Scientist: This site poses a mixed chemical problem. Strands in the target offer backbone hydrogen-bonding groups that need partners, greasy side chains crowd around them, and lysines and arginines add positive charge. A binder has to satisfy all three. The target is an IstB-like ATP-binding domain-containing protein from Bacillota, and the binder is a 66-residue minibinder.

Target sequence: MRNEQTLEKLKAMRLSGMADLYEQQTSDESIQSLGFEERFELLVDAESARRKSNKLDRLIQQATFSEPNASIEGIEYYPDRHLDKNLISKLAQGGYIENHQNIILMGASGNGKTWIANAFGIQACRQFRKVKYIRLPELLMSTEKWSTLLFKNGPLGGNL
Starting binder sequence: MSDDSIDLFIVAADKIIPPEDLDKLDEAVRERVKKYDPDIPNTKYIFLHISDNGLEIIARPAEKLQ

Co-folded model of the target and the binder:
């Protein structure tokens, strides 16, 4: 009864992370053994984590990645791939974004290009950057001239 | 309302663009992204190449990676 009114107020204030943990705390004996200061810190941390998770989810959704499970941590450094871990780590730090630089990533289909490109973009979203991932044909496919440049064996169509 | 501009475009190309055409590609992409987001800074792109020889930065040495 008192707990239900507290839960309703927390949800009305858009503190659903607090509300969910508060409800769990009333039924979990291991959490109930903690002092008030520790339990309150847990409530604040739950709401903070929820808001960060929601913001991250929106950034990833808006970026329209084709490989949303990609990650820098998931890159495999098998010897036959010859990937430079130091270069990847530097790019993953995101310093180029501070310099207003963007990435064009090139490579044949099937060599992991898309997965790695999405890994960089997802890493940037984890730094709370607004990212857009797009394939070059889709970006340029607003006029016949640009699609001709891409599909007739000339990047950009040769002349002009 | 806070309508954030895009901080980072990642553009993926399914074929290798010859080095002599990279400046034309950069200009074309920057023009198209301005139509997509007119507030985006006018900064040259970092070109990355992924092949059997790994990942490398192509022909844009003026950038400093931290």
């Amino acid at each position: 009864m008192r707990n239900e009114q507290t839960l309703e107020k927390l949800k009305a204030m858009r503190l659903s992370g607090m509300a969910d943990l508060y409800e769990q705390q009333t039924s979990d004996e291991s959490i109930q053994s903690l002092g008030f200061e520790e339990r309150f810190e847990l409530l604040v941390d739950a709401e903070s984590a929820r808001r960060k998770s929601n913001k991250l989810d929106r950034l990833i959704q808006q970026a329209t990645f084709s490989e949303p499970n990609a990650s820098i941590e998931g890159i495999e450094y098998y010897p036959d791939r010859h990937l430079d871990k130091n270069l990847i780590s530097k790019l993953a730090q995101g310093g180029y974004i501070e310099n207003h630089q963007n990435i064009i990533l090139m490579g044949a289909s099937g060599n992991g290009k898309t997965w790695i490109a999405n890994a960089f973009g997802i890493q940037a979203c984890r730094q709370f950057r607004k990212v857009k991932y797009i394939r070059l044909p889709e970006l340029l496919m607003s006029t016949e001239k640009w699609s001709t440049l891409l599909f007739k064996n000339g990047p950009l169509g040769g002349n002009l | 309302m806070s309508d954030d501009s895009i901080d980072l475009f990642i553009v993926a190309a399914d074929k290798i663009i010859p080095p002599e055409d990279l400046d034309k590609l950069d200009e074309a992409v920057r023009e198209r992204v301005k139509k997509y987001d007119p507030d985006i800074p006018n900064t040259k792109y970092i070109f990355l190449h992924i092949s059997d020889n790994g990942l490398e930065i192509i022909a844009r040495p003026a950038e400093k990676l931290q």

Colleague: Nothing here was measured in a lab: a model predicted the structures, and each effect is called from its score for the interface. In the starting model, binder strand 1 (L8 to A13) lies between two target strands, pairing with K130 to L136 on one side and I103 to G107 on the other. Binder strand 2 (Y45 to I50) pairs with N102 to M106. Swaps are carried forward only when the mutant is predicted to stabilize the complex.

Scientist: First mutant: V11W in strand 1, with K44H and I50Y in strand 2. What happens?

Colleague: It is predicted to destabilize the complex strongly. The binder's I50 packs on target L105, K113 and I116. Y50 leaves L105, leans on L83 and G112, and hydrogen-bonds to R81. The larger, more polar ring probably suits that greasy spot less well. W11 keeps its strand pairing and H44 gains some, so neither shows an obvious fault.

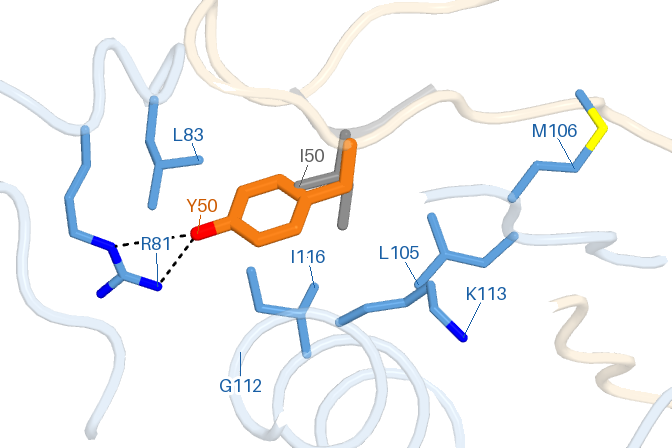
Binder I50Y near target residues R81, L105, K113 and I116, with the old side chain gray, the new one orange and the target blue. Each close-up shows one of several predicted models, with close polar atoms joined by dashes; the text counts only contacts that most of the models share.

Scientist: Next, R32T on helix 1, K44T at the start of strand 2 and D52N in the loop after it.

Colleague: This one is predicted to destabilize the complex. R32 hydrogen-bonds to target S142 and packs on L139, L140 and W146; T32 keeps only L139. Threonine is shorter and uncharged, which likely explains the lost reach. T44 gains Y96 and I97, but the whole pose shifts, so the blame can't be divided.

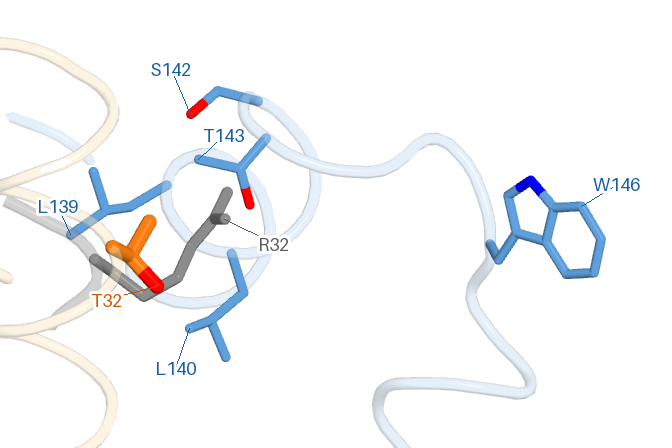
Binder R32T beside target residues L139, L140, S142 and W146.

Scientist: What about I10T and A12D in strand 1, plus I50L in strand 2?

Colleague: The complex is again predicted to be destabilized, and the binder settles in a different pose. I10 had packed on target F120, V131 and Y133; T10 touches L91 and Q101 instead. D12 makes little contact, and the pairing of both residues with the target strand is gone. Small, polar threonine is probably a poor match for the greasy patch, though three swaps changed together.

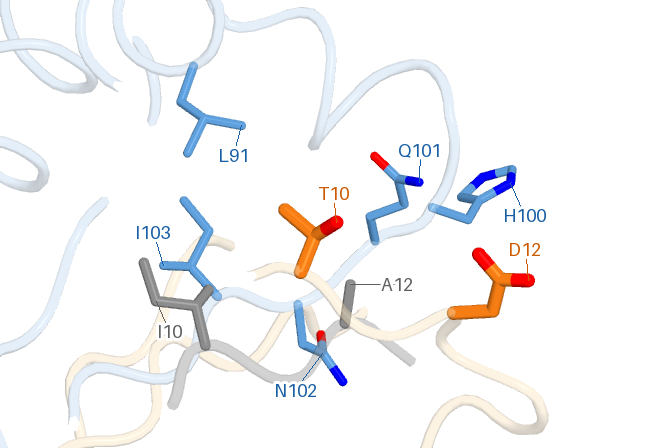
Binder I10T and A12D near target residues L91, H100, Q101 and I103, with the old binder laid onto the new pose.

Scientist: Now D7R in the loop before strand 1, Y36L at the end of helix 1 and L48M in strand 2.

Colleague: Predicted to destabilize. D7's side chain hydrogen-bonds to the backbone of target K130 and sits against R129. R7 loses both contacts, plausibly because like charges repel. L36 drops K132, and M48 trades L91, I103 and its strand pairing for K113, T114 and A117.

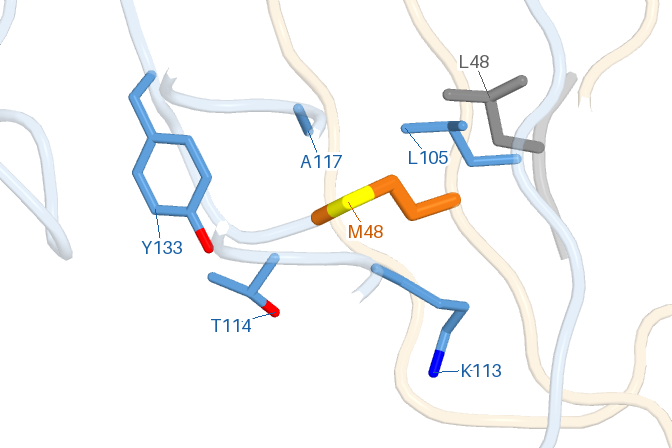
Binder L48M near target residues L105, K113, T114 and A117, with the old binder laid onto the new pose.

Scientist: And S5Y near the front end, D14K just after strand 1, and L25I on helix 1?

Colleague: This mutant, too, is predicted to destabilize the complex. D14 forms salt bridges with target K113 and R135, and K14 has neither. Putting positive charge near positive charge is the likely problem. I25 keeps L136 but loses I104 and L156, while Y5 adds almost nothing.

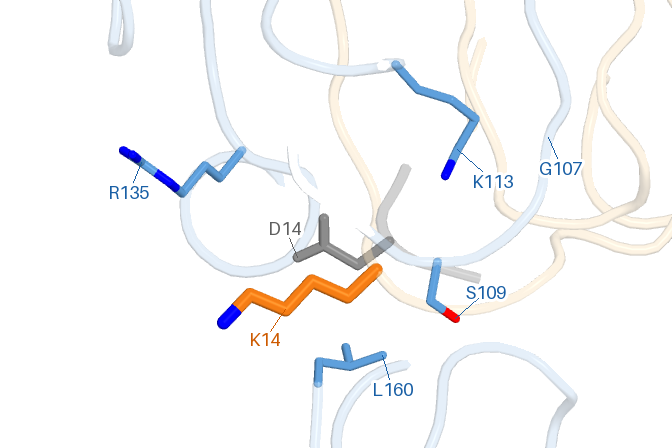
Binder D14K near target residues K113, R135 and L160.

Scientist: Try I6K before strand 1, A13K at its end, and N53S in the loop after strand 2.

Colleague: A strong destabilization is predicted. A13 pairs through its backbone with target L105 and G107; K13 loses that pairing and keeps only its packing on L136. A long charged chain probably fits badly among greasy neighbors. K6 holds its old contacts and S53 gains a backbone bond to A108, but the pose shifts.

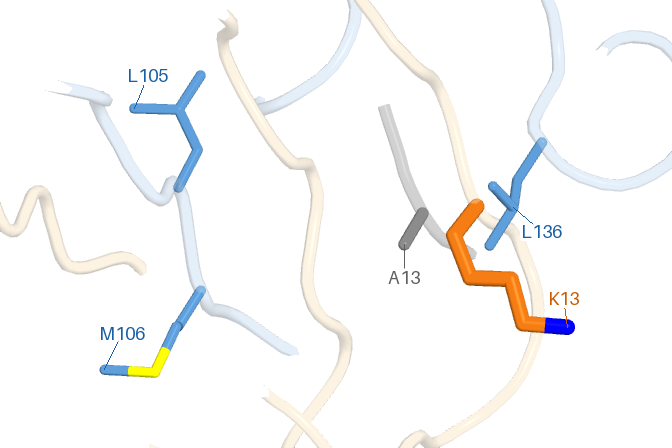
Binder A13K near target residues L105, M106 and L136.

Scientist: Then L22A on helix 1, L48F in strand 2 and I58M just past strand 3?

Colleague: The complex is predicted to be destabilized. F48 gives up target L91, I103 and its strand pairing for K113, T114 and A117. A22 no longer reaches M106, probably because alanine is too small. M58 gains I104 and M106, which evidently isn't enough. The pose moves here as well.

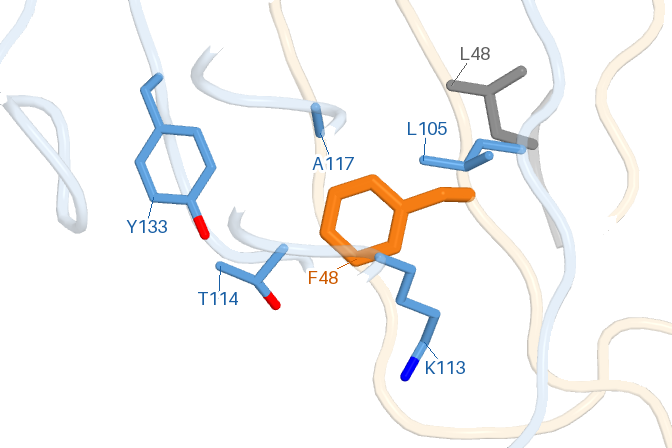
Binder L48F near target residues L105, K113, T114 and A117, with the old binder laid onto the new pose.

Scientist: R32W on helix 1, L48M in strand 2 and N53T in the following loop?

Colleague: Stability is predicted to be essentially unchanged, so the working design stays. W32 loses the bond to target S142 but picks up K132 and I134, and its large greasy surface may make up the difference. M48 keeps its strand pairing this time, exchanging L91 for F120. T53 does little.

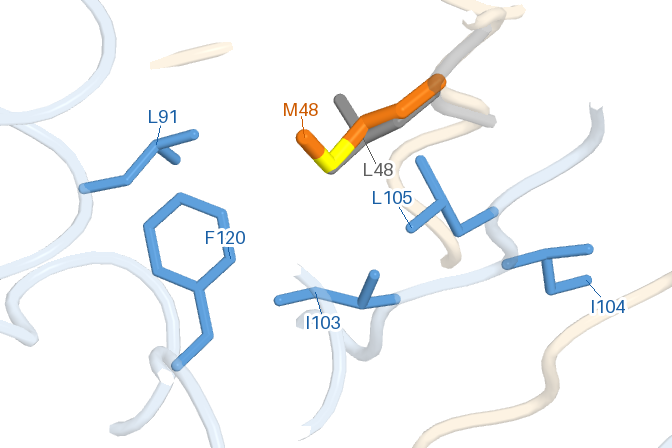
Binder L48M near target residues L91, I103, L105 and F120.

Scientist: D7Y before strand 1, A12I within it and D14N after it?

Colleague: That is predicted to destabilize the complex strongly. Y7 loses D7's hydrogen bonds to target K130, and N14 loses the salt bridges to K113 and R135, as expected of a side chain without charge. I12 keeps its pairing and even adds T114 and A117. The pose shifts, so no single swap can be blamed.

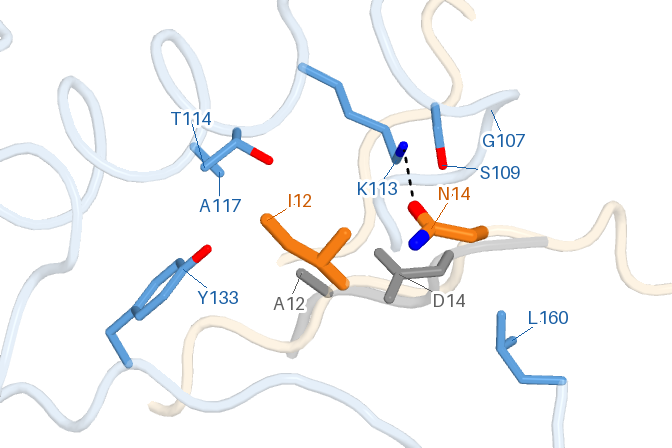
Binder A12I and D14N near target residues K113, T114, A117 and Y133.

Scientist: K35Y on helix 1, I46Q in strand 2 and L65I near the tail?

Colleague: Little change in stability is predicted, and none of these is kept. Q46 holds its strand pairing and swaps packing on target Y96 for a hydrogen bond to Q101, a reasonable polar match. I65 lets go of K90 and L91, and residue 35 touches nothing in either version.

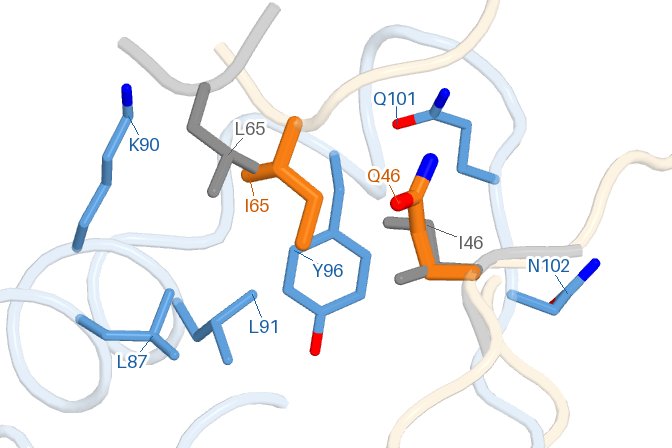
Binder I46Q and L65I near target residues K90, L91, Y96 and Q101.

Scientist: V11L in strand 1, with A28V and Y36F on helix 1?

Colleague: This mutant is predicted to stabilize the complex, so all three swaps join the working design. L11 keeps its pairing with target I103 and L105 and exchanges L136 for I134. V28 now packs on W146 and L150, and F36 adds I134 to K132. Extra greasy surface is a plausible reason, but W11 made the same contacts as L11 in a losing mutant, so contacts alone don't single out leucine.

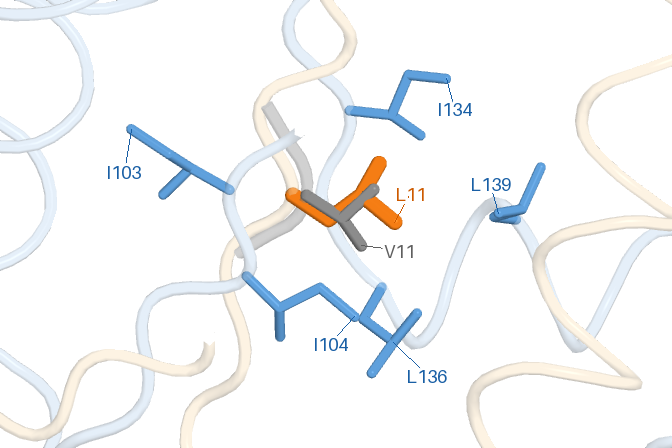
Binder V11L near target residues I103, I104, I134 and L139.

Scientist: On that new background, L8F and I10L in strand 1, plus N42Y in the loop before strand 2?

Colleague: Strong destabilization is predicted. F8 keeps every contact and adds target I103 and A124. L10 loses F120 and V131, and K44's backbone bond to N102 disappears. Crowding by the bigger ring is possible, but the contacts don't really explain so large a drop.

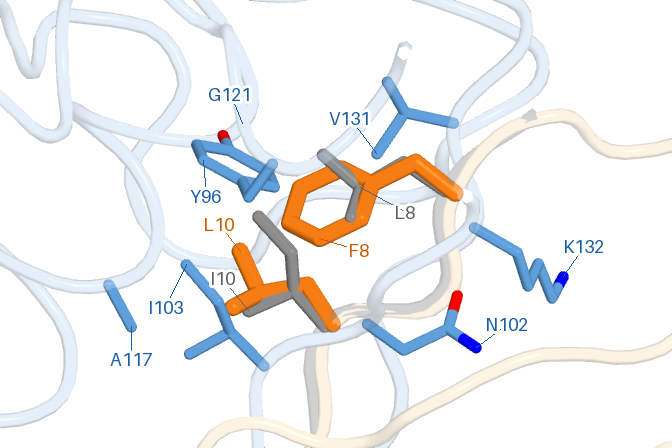
Binder L8F and I10L near target residues Y96, I103, A117 and V131.

Scientist: A12D in strand 1 again, now with L25I and R32T on helix 1?

Colleague: It is predicted to destabilize the complex. Yet D12 looks well placed: it keeps its strand pairing, forms a salt bridge with target K113 and hydrogen-bonds to T114 and Y133. T32, however, loses R32's bond to the backbone of L139, and I25 barely touches L136. Losing arginine's bond may outweigh the gain.

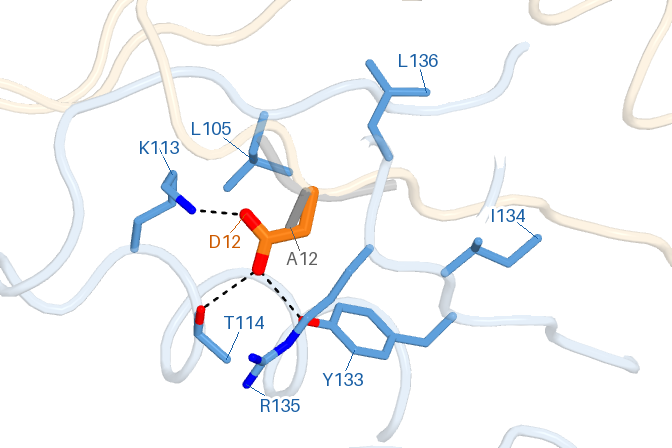
Binder A12D near target residues K113, T114, Y133 and R135.

Scientist: L11A and A12D in strand 1, with R32V on helix 1?

Colleague: Destabilizing again, by prediction. A11 keeps its backbone pairing but loses all its packing on target I104, I134 and L139, presumably because it is too small. D12 repeats its favorable contacts. V32 gains W146 but loses the bond to L139's backbone.

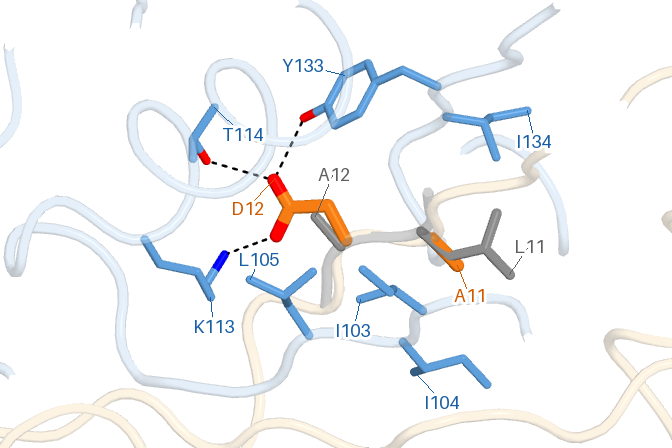
Binder L11A and A12D near target residues I104, K113, T114 and I134.

Scientist: F9L and L11Q in strand 1, and L55A in strand 3?

Colleague: The complex is predicted to be strongly destabilized, and the model can't place this binder reliably, so its new contacts can't be read. In the working design, all three residues pack on the target: F9 on N102, K132 and I134, L11 on I104, I134 and L139, and L55 on L87, I88 and F120. Less bulk, and a polar group at 11, may undermine that.

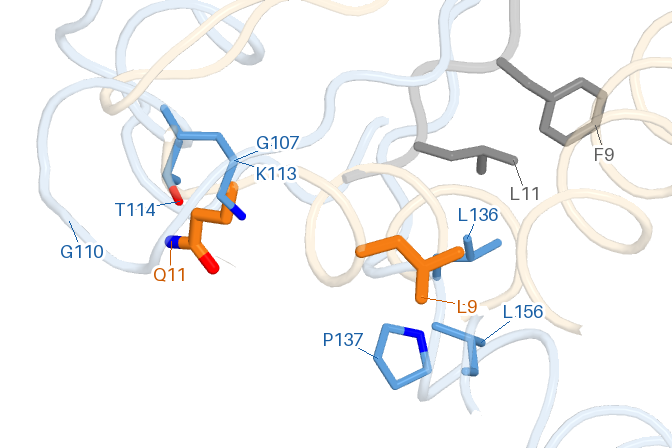
Binder F9L and L11Q near target residues G107, K113, L136 and P137, with the variant laid onto the earlier design's pose.

Scientist: A12D and L25I once more, this time with I50L in strand 2?

Colleague: Here the complex is predicted to be stabilized, and all three swaps are carried forward. D12 again reaches target K113, T114 and Y133, with opposite charges a likely help. L50 keeps its pairing with M106, and its backbone gains a bond to N111. I25 makes only light contact. Since A12D and L25I also sat in a losing mutant with R32T, the credit can't be assigned to one swap.

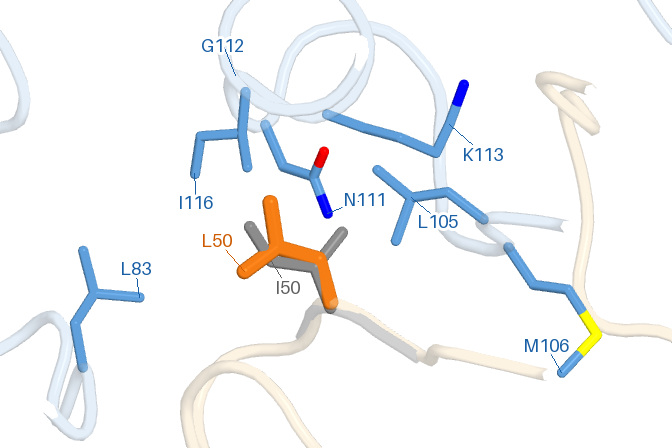
Binder I50L near target residues M106, N111, K113 and I116.

Scientist: And D7F before strand 1, with Y45D and H49D in strand 2?

Colleague: A strong destabilization is predicted. F7 loses every hydrogen bond to target K130, and without a negative charge it has little to offer there. D49 gives up its packing on M106. D45 gains hydrogen bonds to N102, but they don't rescue the mutant.

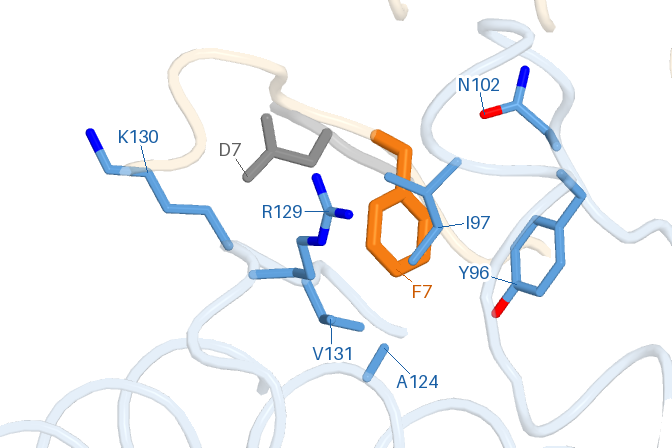
Binder D7F near target residues N102, R129, K130 and V131.

Scientist: So which design comes out on top, and what does this target want?

Colleague: The best is the working design with V11L, A12D, L25I, A28V, Y36F and I50L, predicted to be far more stable in complex than the start.

Final binder sequence: MSDDSIDLFILDADKIIPPEDLDKIDEVVRERVKKFDPDIPNTKYIFLHLSDNGLEIIARPAEKLQ

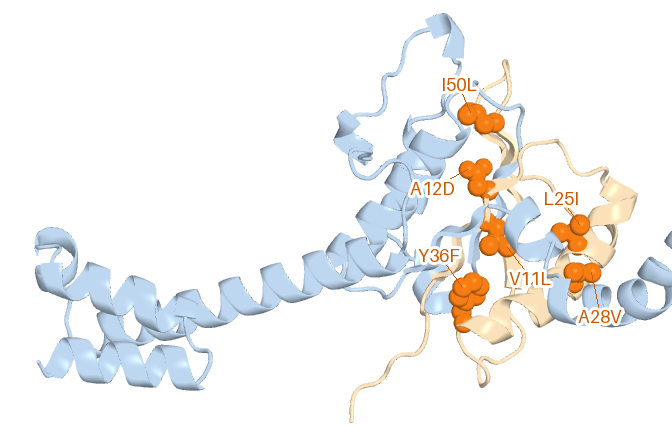
The whole final complex, target pale blue and binder pale orange, with side chains that differ from the start as orange spheres.

Scientist: And the lessons?

Colleague: The predictions favor a first strand that pairs with the target on both sides and points greasy side chains at its greasy patches. At 11, leucine appears in the best design, while mutants with alanine, glutamine or tryptophan lose. Keep F9 and I10, since the mutants replacing them do worse. Position 13 seems to want something small, as the lysine mutant fails.

Around that strand, the target's positive charge calls for acids. D7 and D14 look important: every mutant replacing either one is predicted to be worse. D12 makes convincing contacts with K113, but it appears in losing mutants as well as the best one, so it is promising rather than proven.

In strand 2, keep the backbone pairing and a greasy residue at 48 and 50; leucine suits both, though its benefit at 50 isn't isolated. On helix 1, R32 is the safer choice: mutants with threonine or valine lose, and tryptophan only breaks even. Avoid positive charge at 7 or 14, and polar or undersized side chains in the greasy core. Most swaps were tested in groups, so treat these as leads, not rules.